# Mutations in a minibinder directed at an Icd-like protein

The target is the host cell division inhibitor Icd-like protein of Enterobacteriaceae, possibly a single domain of it: MAKPQCTQTHPKYQYRFMALDRADRQAKPCKIIVEATSEHEARKVLAPHYILSLSAVLPVQEVSHV

The starting design is a 91-residue minibinder: GLEFVAVARIEDNEAEIGDFKVKVKFESDNKVIVTVDGKEYVVDKDDDEFDDYGGIFYKDIILEKDGKRYKLVIDVDDDKNIVAFLWRILN

Backbone model:
């Protein structure tokens, strides 16, 4: 019987960016949060639309109920 | 942690961002010389972070001034638009 723990899971992180719309020169910077396995993966989704600066990286792991 | 200070589009090869004067000069389509308060930094598409989503490249530059540390992020797009983010590094 195959063990499910043999899968190669990649931990996900919450990537927090300050972002500026590339096309709208009047836009104000805004905060964007993306869950991804790497910074490169997070940026790949957003970068065609936003100029990004990374503000924080947090592990995506729910702490048990507090 | 990081505290956001400012963002600026660099439109005339110069900008002030926070307490820093930032100058830029393209050496080639793939290479930008960034000068911050007289110190030169190289942002080179072939050596620095390059994203395969349209030829955009960027670099994090660590700055120190008056005992404080900052992160300057330079983003260069396909149309040679340059944007700078400035963060204060908090510890």
């Amino acid at each position: 019987m195959a063990k499910p723990q043999c899968t190669q899971t990649h931990p996900k992180y919450q990537y927090r960016f300050m972002a500026l719309d590339r096309a709208d020169r009047q836009a104000k910077p805004c905060k964007i949060i993306v869950e991804a396995t790497s910074e490169h993966e997070a940026r790949k989704v957003l970068a065609p639309h936003y100029i990004l600066s990374l503000s924080a990286v947090l592990p995506v792991q729910e702490v048990s109920h507090v | 942690g990081l505290e956001f200070v400012a963002v600026a589009r660099i439109e005339d090869n110069e900008a002030e961002i926070g307490d820093f004067k930032v100058k830029v000069k393209f050496e080639s389509d793939n290479k930008v010389i960034v000068t911050v308060d007289g110190k030169e930094y190289v942002v080179d598409k072939d050596d620095d972070e390059f994203d395969d989503y349209g030829g955009i490249f960027y670099k994090d530059i660590i700055l120190e001034k008056d005992g404080k540390r900052y992160k300057l992020v330079i983003d260069v797009d396909d149309d040679k638009n340059i944007v700078a983010f400035l963060w204060r590094i908090l510890n």

The site on the target includes two strands, Met18 to Asp21 and Ile51 to Ser55, which offer nonpolar side chains, serines and backbone groups. They are flanked by a loop carrying Arg22, Arg25 and Pro29 and a helical stretch carrying His40, Arg43 and Lys44.

All structures and outcomes here are computed predictions, with no experimental measurement behind them. Each variant is made from, and compared with, the best design so far, called the template.

## Asp47→Lys

Binder Asp47 lies in a loop and has no lasting contact with the target. With lysine there, the variant ranks about level with the template, which is kept. Lys47 also makes no steady contact, although binder Arg9 now touches target Leu20. The charge is probably too far from the interface to matter.

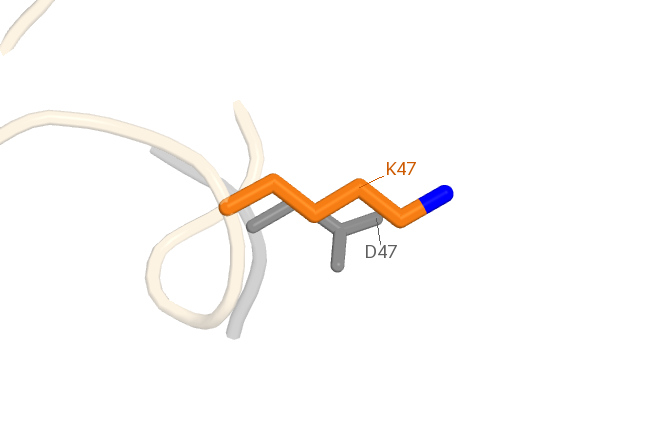
Binder Asp47→Lys, with the old side chain gray and the new one orange; target residues, blue in close-ups, are too distant to appear. The close-ups each come from a single predicted structure, whose polar contacts are dashed; the text goes by what most predictions agree on, which may be fewer bonds.

## Ile56→Thr and Phe85→Tyr

Binder Ile56, on strand 7, rests against target Arg22, while Phe85, on strand 9, covers target Met18, Ile51, Leu52 and Ser53. The double mutant ranks higher and becomes the template.

Tyr85 keeps the ring's contacts and adds hydrogen bonds to the target backbone at Met18, Leu20 and Ile51. Thr56 only grazes Arg22, and binder Tyr53 and Val73 lose some packing. The new hydroxyl plausibly anchors an already well-placed ring, but neither mutation can be credited alone.

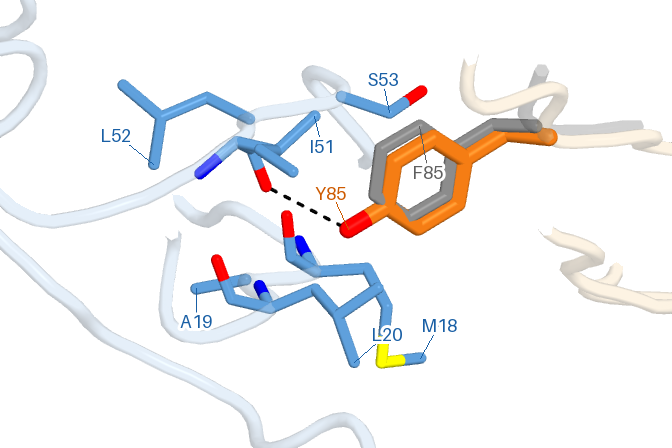
Binder Phe85→Tyr among target Met18 to Leu20 and Ile51 to Ser53.

## Asp75→Asn

On binder strand 8, Asp75 forms a salt bridge with target Arg22 and lies against target Ile51. The neutral amide ranks higher and is carried forward.

Asn75 stays on Ile51 without the salt bridge, and Arg22 gains a hydrogen bond from binder Thr56. Binder Tyr53 shifts from target Ala47 and Pro48 to His40. Stripping water from a carboxylate beside nonpolar Ile51 may cost more than the ion pair returns.

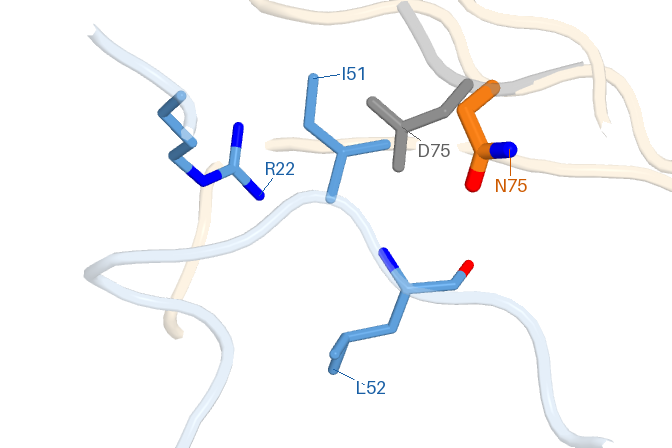
Binder Asp75→Asn beside target Arg22, Ile51 and Leu52.

## Arg9→Gly and Gly54→Glu

Arg9, on binder strand 1, hydrogen-bonds to the backbone of target Asp21 and touches target Leu20 and the like-charged Arg25. The backbone of binder loop residue Gly54 bonds to target Arg22. This pair ranks far lower and is dropped.

Neither new residue holds a contact. Glycine has no side chain to replace the arginine's reach, and glutamate may disfavor a loop shape that glycine allows. Either could account for the fall.

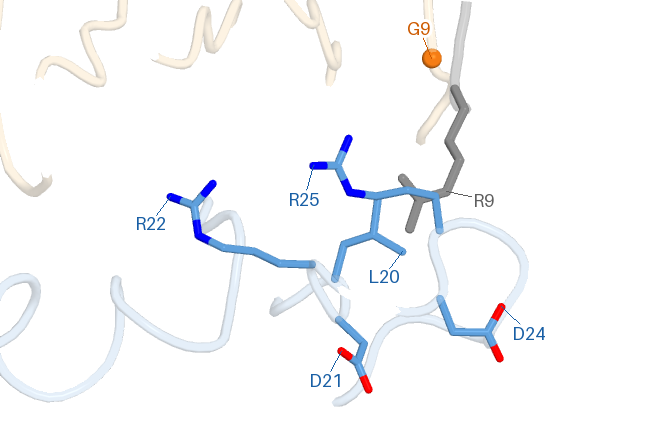
Binder Arg9→Gly with target Leu20, Asp21, Arg22, Asp24 and Arg25.

## Glu11→Asn and Asn75→Asp

Binder loop residue Glu11 makes a salt bridge with target Arg25, and binder Asn75 contacts target Ile51. Mutating both leaves the variant far below the template.

Asn11 scarcely reaches Arg25. Asp75 remains on Ile51 without recovering its earlier salt bridge, and binder Thr56 loses its bond to target Arg22. A lost ion pair and an unpaired charge are both possible causes.

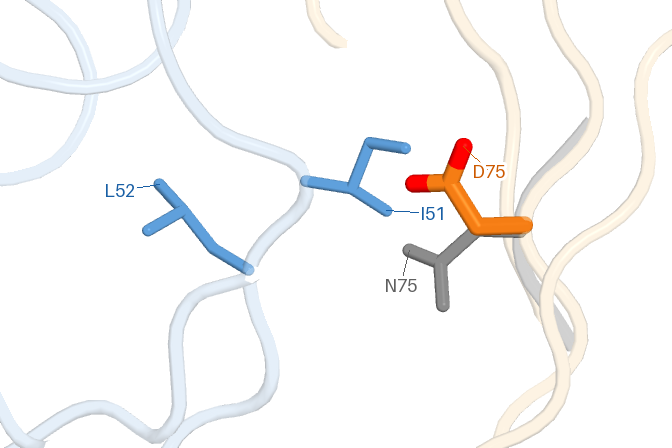
Binder Asn75→Asp next to target Ile51 and Leu52.

## Phe4→Leu and Glu11→Ser

Phe4, on binder strand 1, leans on target Met18, while binder Glu11 pairs with target Arg25. The combination ranks lower and is not kept. Leu4 still meets Met18, but Ser11 has no stable partner. The missing salt bridge is the visible change, although the smaller side chain at position 4 could also matter.

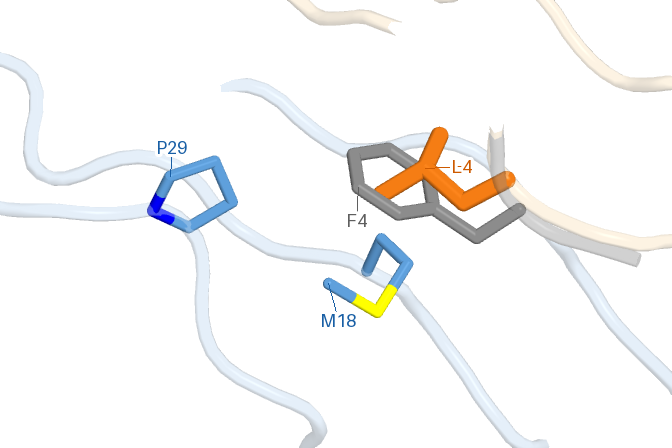
Binder Phe4→Leu near target Met18 and Pro29.

## Phe4→Leu

Here binder Phe4, which touches target Met18, is mutated with Glu11 left intact. The result again ranks lower than the template.

Leucine retains the Met18 contact, so the ring may simply fit the methionine better. Because this mutation suffices for a decline, the preceding variant does not establish a cost for Glu11→Ser.

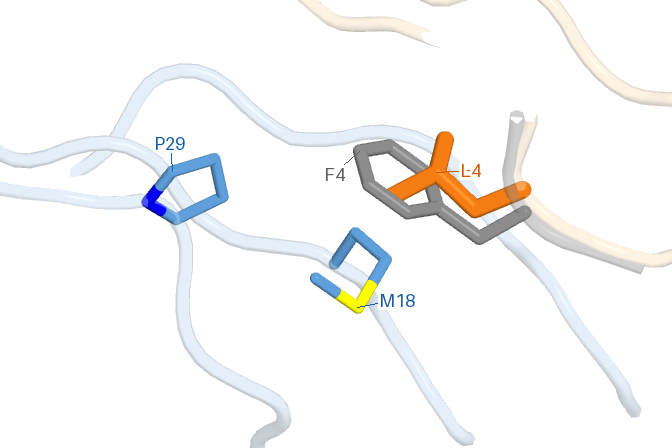
Binder Phe4→Leu as a single mutation, with target Met18 and Pro29.

## Glu11→Tyr and Tyr85→Leu

Binder Glu11 pairs with target Arg25, and binder Tyr85 spans both target strands, bonding to the backbone of Leu20 and Ile51. Replacing the two gives a far lower rank.

Tyr11 lies against Arg25 and hydrogen-bonds to it, while binder Arg9 loses touch with that residue. Leu85 reaches only target Ser53. Loss of the ring and hydroxyl at 85 is a likely cause, though it is not isolated here.

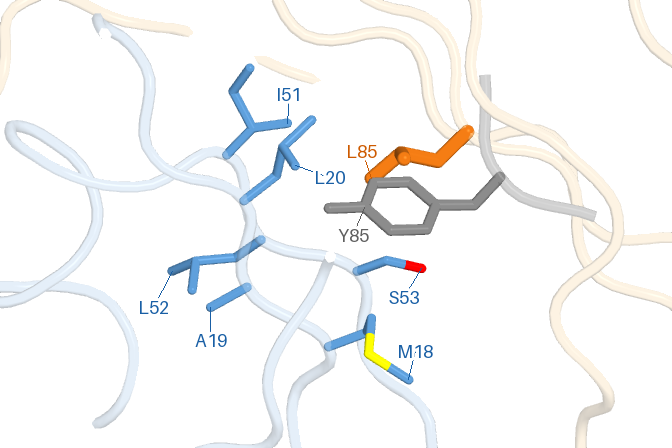
Binder Tyr85→Leu facing target Met18 to Leu20 and Ile51 to Ser53.

## Tyr85→Ile

This variant changes only binder Tyr85, with its backbone hydrogen bonds and its packing against target Met18 and Ile51 to Ser53. It ranks far lower, so tyrosine stays.

Ile85 touches just Ile51. Binder Phe4, Val7 and Arg9 also lose packing, and new contacts from binder residues 51 to 53 do not compensate. A shorter aliphatic side chain apparently cannot bridge the two target strands.

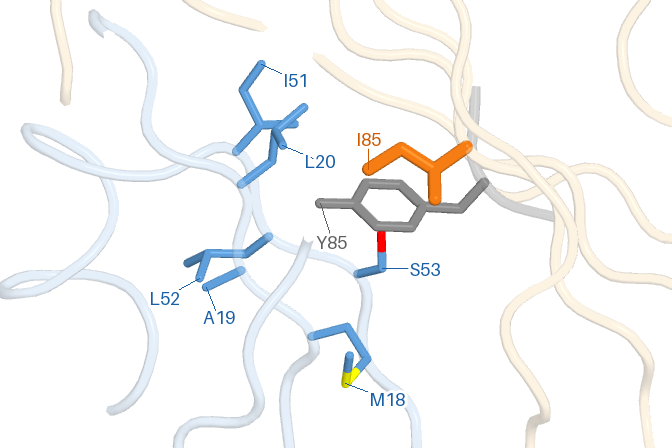
Binder Tyr85→Ile facing target Met18 to Leu20 and Ile51 to Ser53.

## Val83→Trp

Val83, on binder strand 9, sits against target Leu20 and Ile51. Tryptophan lowers the rank and is not retained.

Trp83 keeps only Ile51. Binder Val73 and Asn75 gain contacts, but binder Arg9 lets go of target Leu20 and Asp21, and binder Thr56 of target Arg22. The bulky indole probably displaces neighbors that valine accommodates.

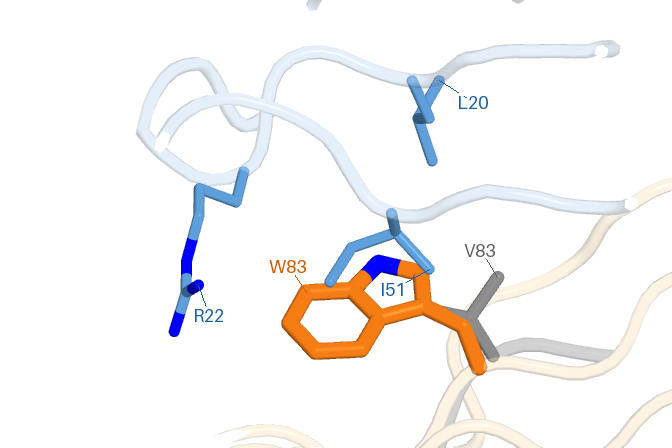
Binder Val83→Trp with target Leu20, Arg22 and Ile51.

## Tyr53→Lys

Binder loop residue Tyr53 lies along His40 and Lys44 of the target helix. Lysine leaves the rank essentially unchanged, and the template stands. Lys53 touches only His40, which suggests that the ring contributes little.

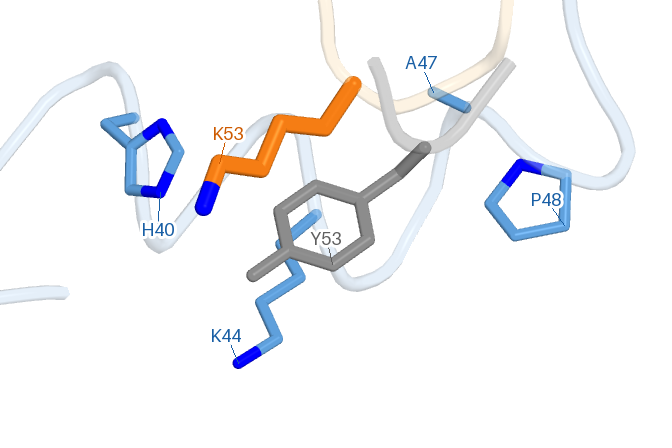
Binder Tyr53→Lys beside target His40, Lys44, Ala47 and Pro48.

## Tyr53→Asp

The same binder tyrosine, in contact with target His40 and Lys44, now becomes acidic. This variant ranks about the same as the template and is not adopted. Asp53 touches Lys44 without forming a salt bridge. Since either charge is tolerated, the position appears permissive.

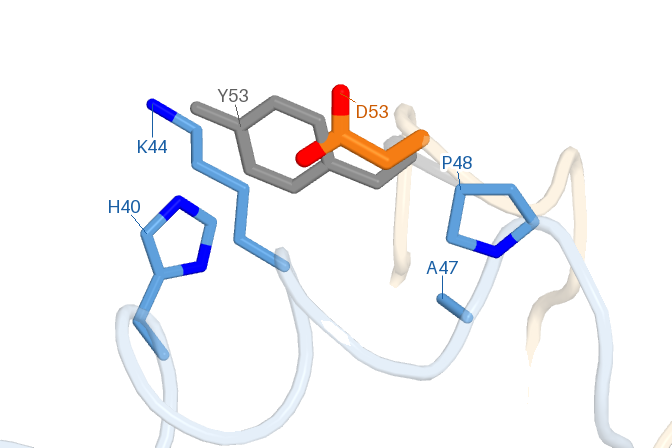
Binder Tyr53→Asp beside target His40, Lys44, Ala47 and Pro48.

## Trp87→Leu

Trp87, on binder strand 9, covers target Met18, Ser53 and Ser55 and hydrogen-bonds to Ser53. With leucine, the design falls far below the template.

Leu87 merely brushes target Ser53 and Leu54. The indole provides both a broad surface and an NH donor, and losing them together probably explains the drop.

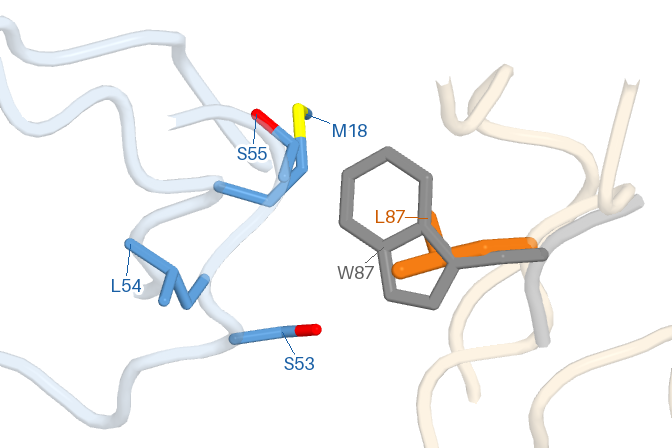
Binder Trp87→Leu with target Met18, Ser53, Leu54 and Ser55.

## Asp51→Tyr and Val73→Phe

Asp51, on binder strand 6, forms a salt bridge with target Arg43, and Val73, on strand 8, hardly reaches target Ser53. The two aromatic replacements make no clear difference to the rank and are not carried forward.

Tyr51 contacts target His40, Arg43, Lys44 and Ala47 and bonds to the Lys44 backbone. Phe73 meets target Leu52 and Ser53. However, the salt bridge disappears, as do the links from binder Thr56 to target Arg22 and from binder Val83 to target Leu20. Gains and losses may cancel.

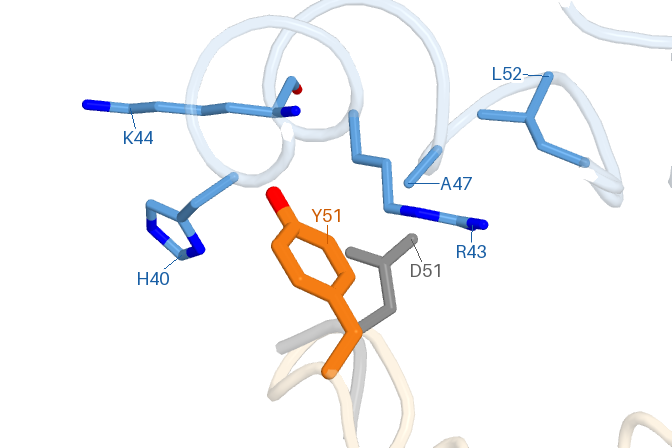
Binder Asp51→Tyr with target His40, Arg43, Lys44, Ala47 and Leu52.

## Glu49→Lys

Glu49, on binder strand 6, has no persistent target contact. Reversing its charge ranks higher, making this variant the template.

Lys49 has no steady partner either, but nearby binder Asp52 gains a hydrogen bond to target His40. Lysine may ease repulsion within this acidic stretch of the binder, though the contacts do not establish a cause.

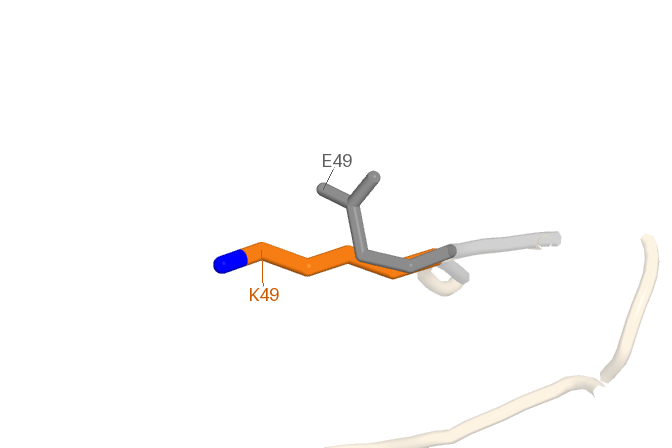
Binder Glu49→Lys, with no target residue near enough to draw.

## Asn75→Asp

Binder Asn75, resting on target Ile51, reverts to aspartate with no accompanying mutation. The variant ranks far lower, and asparagine is kept.

Asp75 still touches Ile51 but forms no salt bridge, and the backbone of binder Gly54 loses its bond to target Arg22. Every comparison at position 75 favors the amide, consistent with a penalty for charge beside this nonpolar side chain. This mutation could also explain the earlier drop when it accompanied Glu11→Asn.

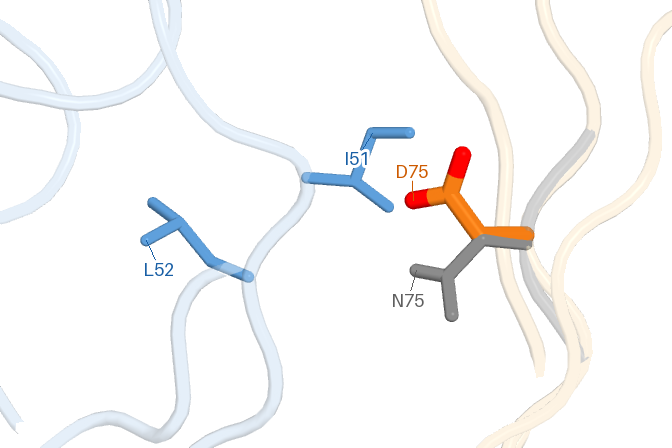
Binder Asn75→Asp as a single mutation, with target Ile51 and Leu52.

## Ile56→Thr, Phe85→Tyr, Asp75→Asn and Glu49→Lys together

The best design carries these four mutations, ranks far higher than the start and has a confidently predicted interface.

Its sequence is: GLEFVAVARIEDNEAEIGDFKVKVKFESDNKVIVTVDGKEYVVDKDDDKFDDYGGTFYKDIILEKDGKRYKLVINVDDDKNIVAYLWRILN

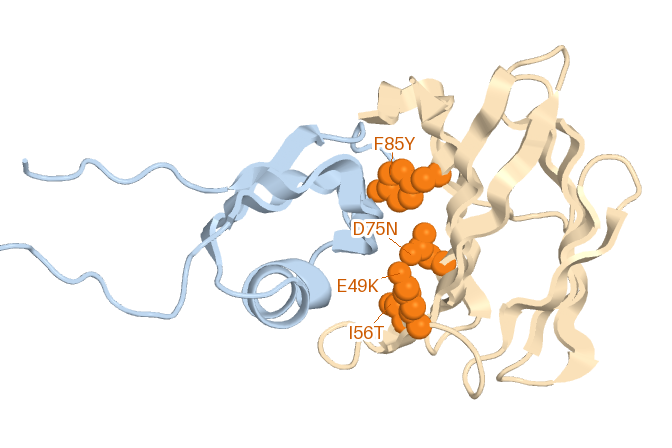
The whole complex, with the target pale blue, the binder pale orange and side chains that differ from the start as orange spheres.

## What the predictions favor

The predicted interface rests on binder aromatics laid across the target's two strands: tyrosine at 85 to pack and bond to the backbone, tryptophan at 87 over target Met18 and Ser53, and phenylalanine at 4 beside Met18. Next to target Ile51, the predictions favor neutral asparagine at binder position 75 and compact valine at 83.

Around this center, binder Arg9, Glu11, Gly54 and Thr56 make polar contacts with the target from Asp21 to Arg25. They are reasonable to keep, although none is tested alone. Lysine is preferred to glutamate at binder position 49, while 53 accepts tyrosine or either charge.

The changes to avoid are aliphatic replacements at 4, 85 and 87, aspartate at 75, tryptophan's bulk at 83, and the joint loss of Arg9 and Gly54. Although the site is rich in arginine, an acidic binder residue does not necessarily improve predicted binding.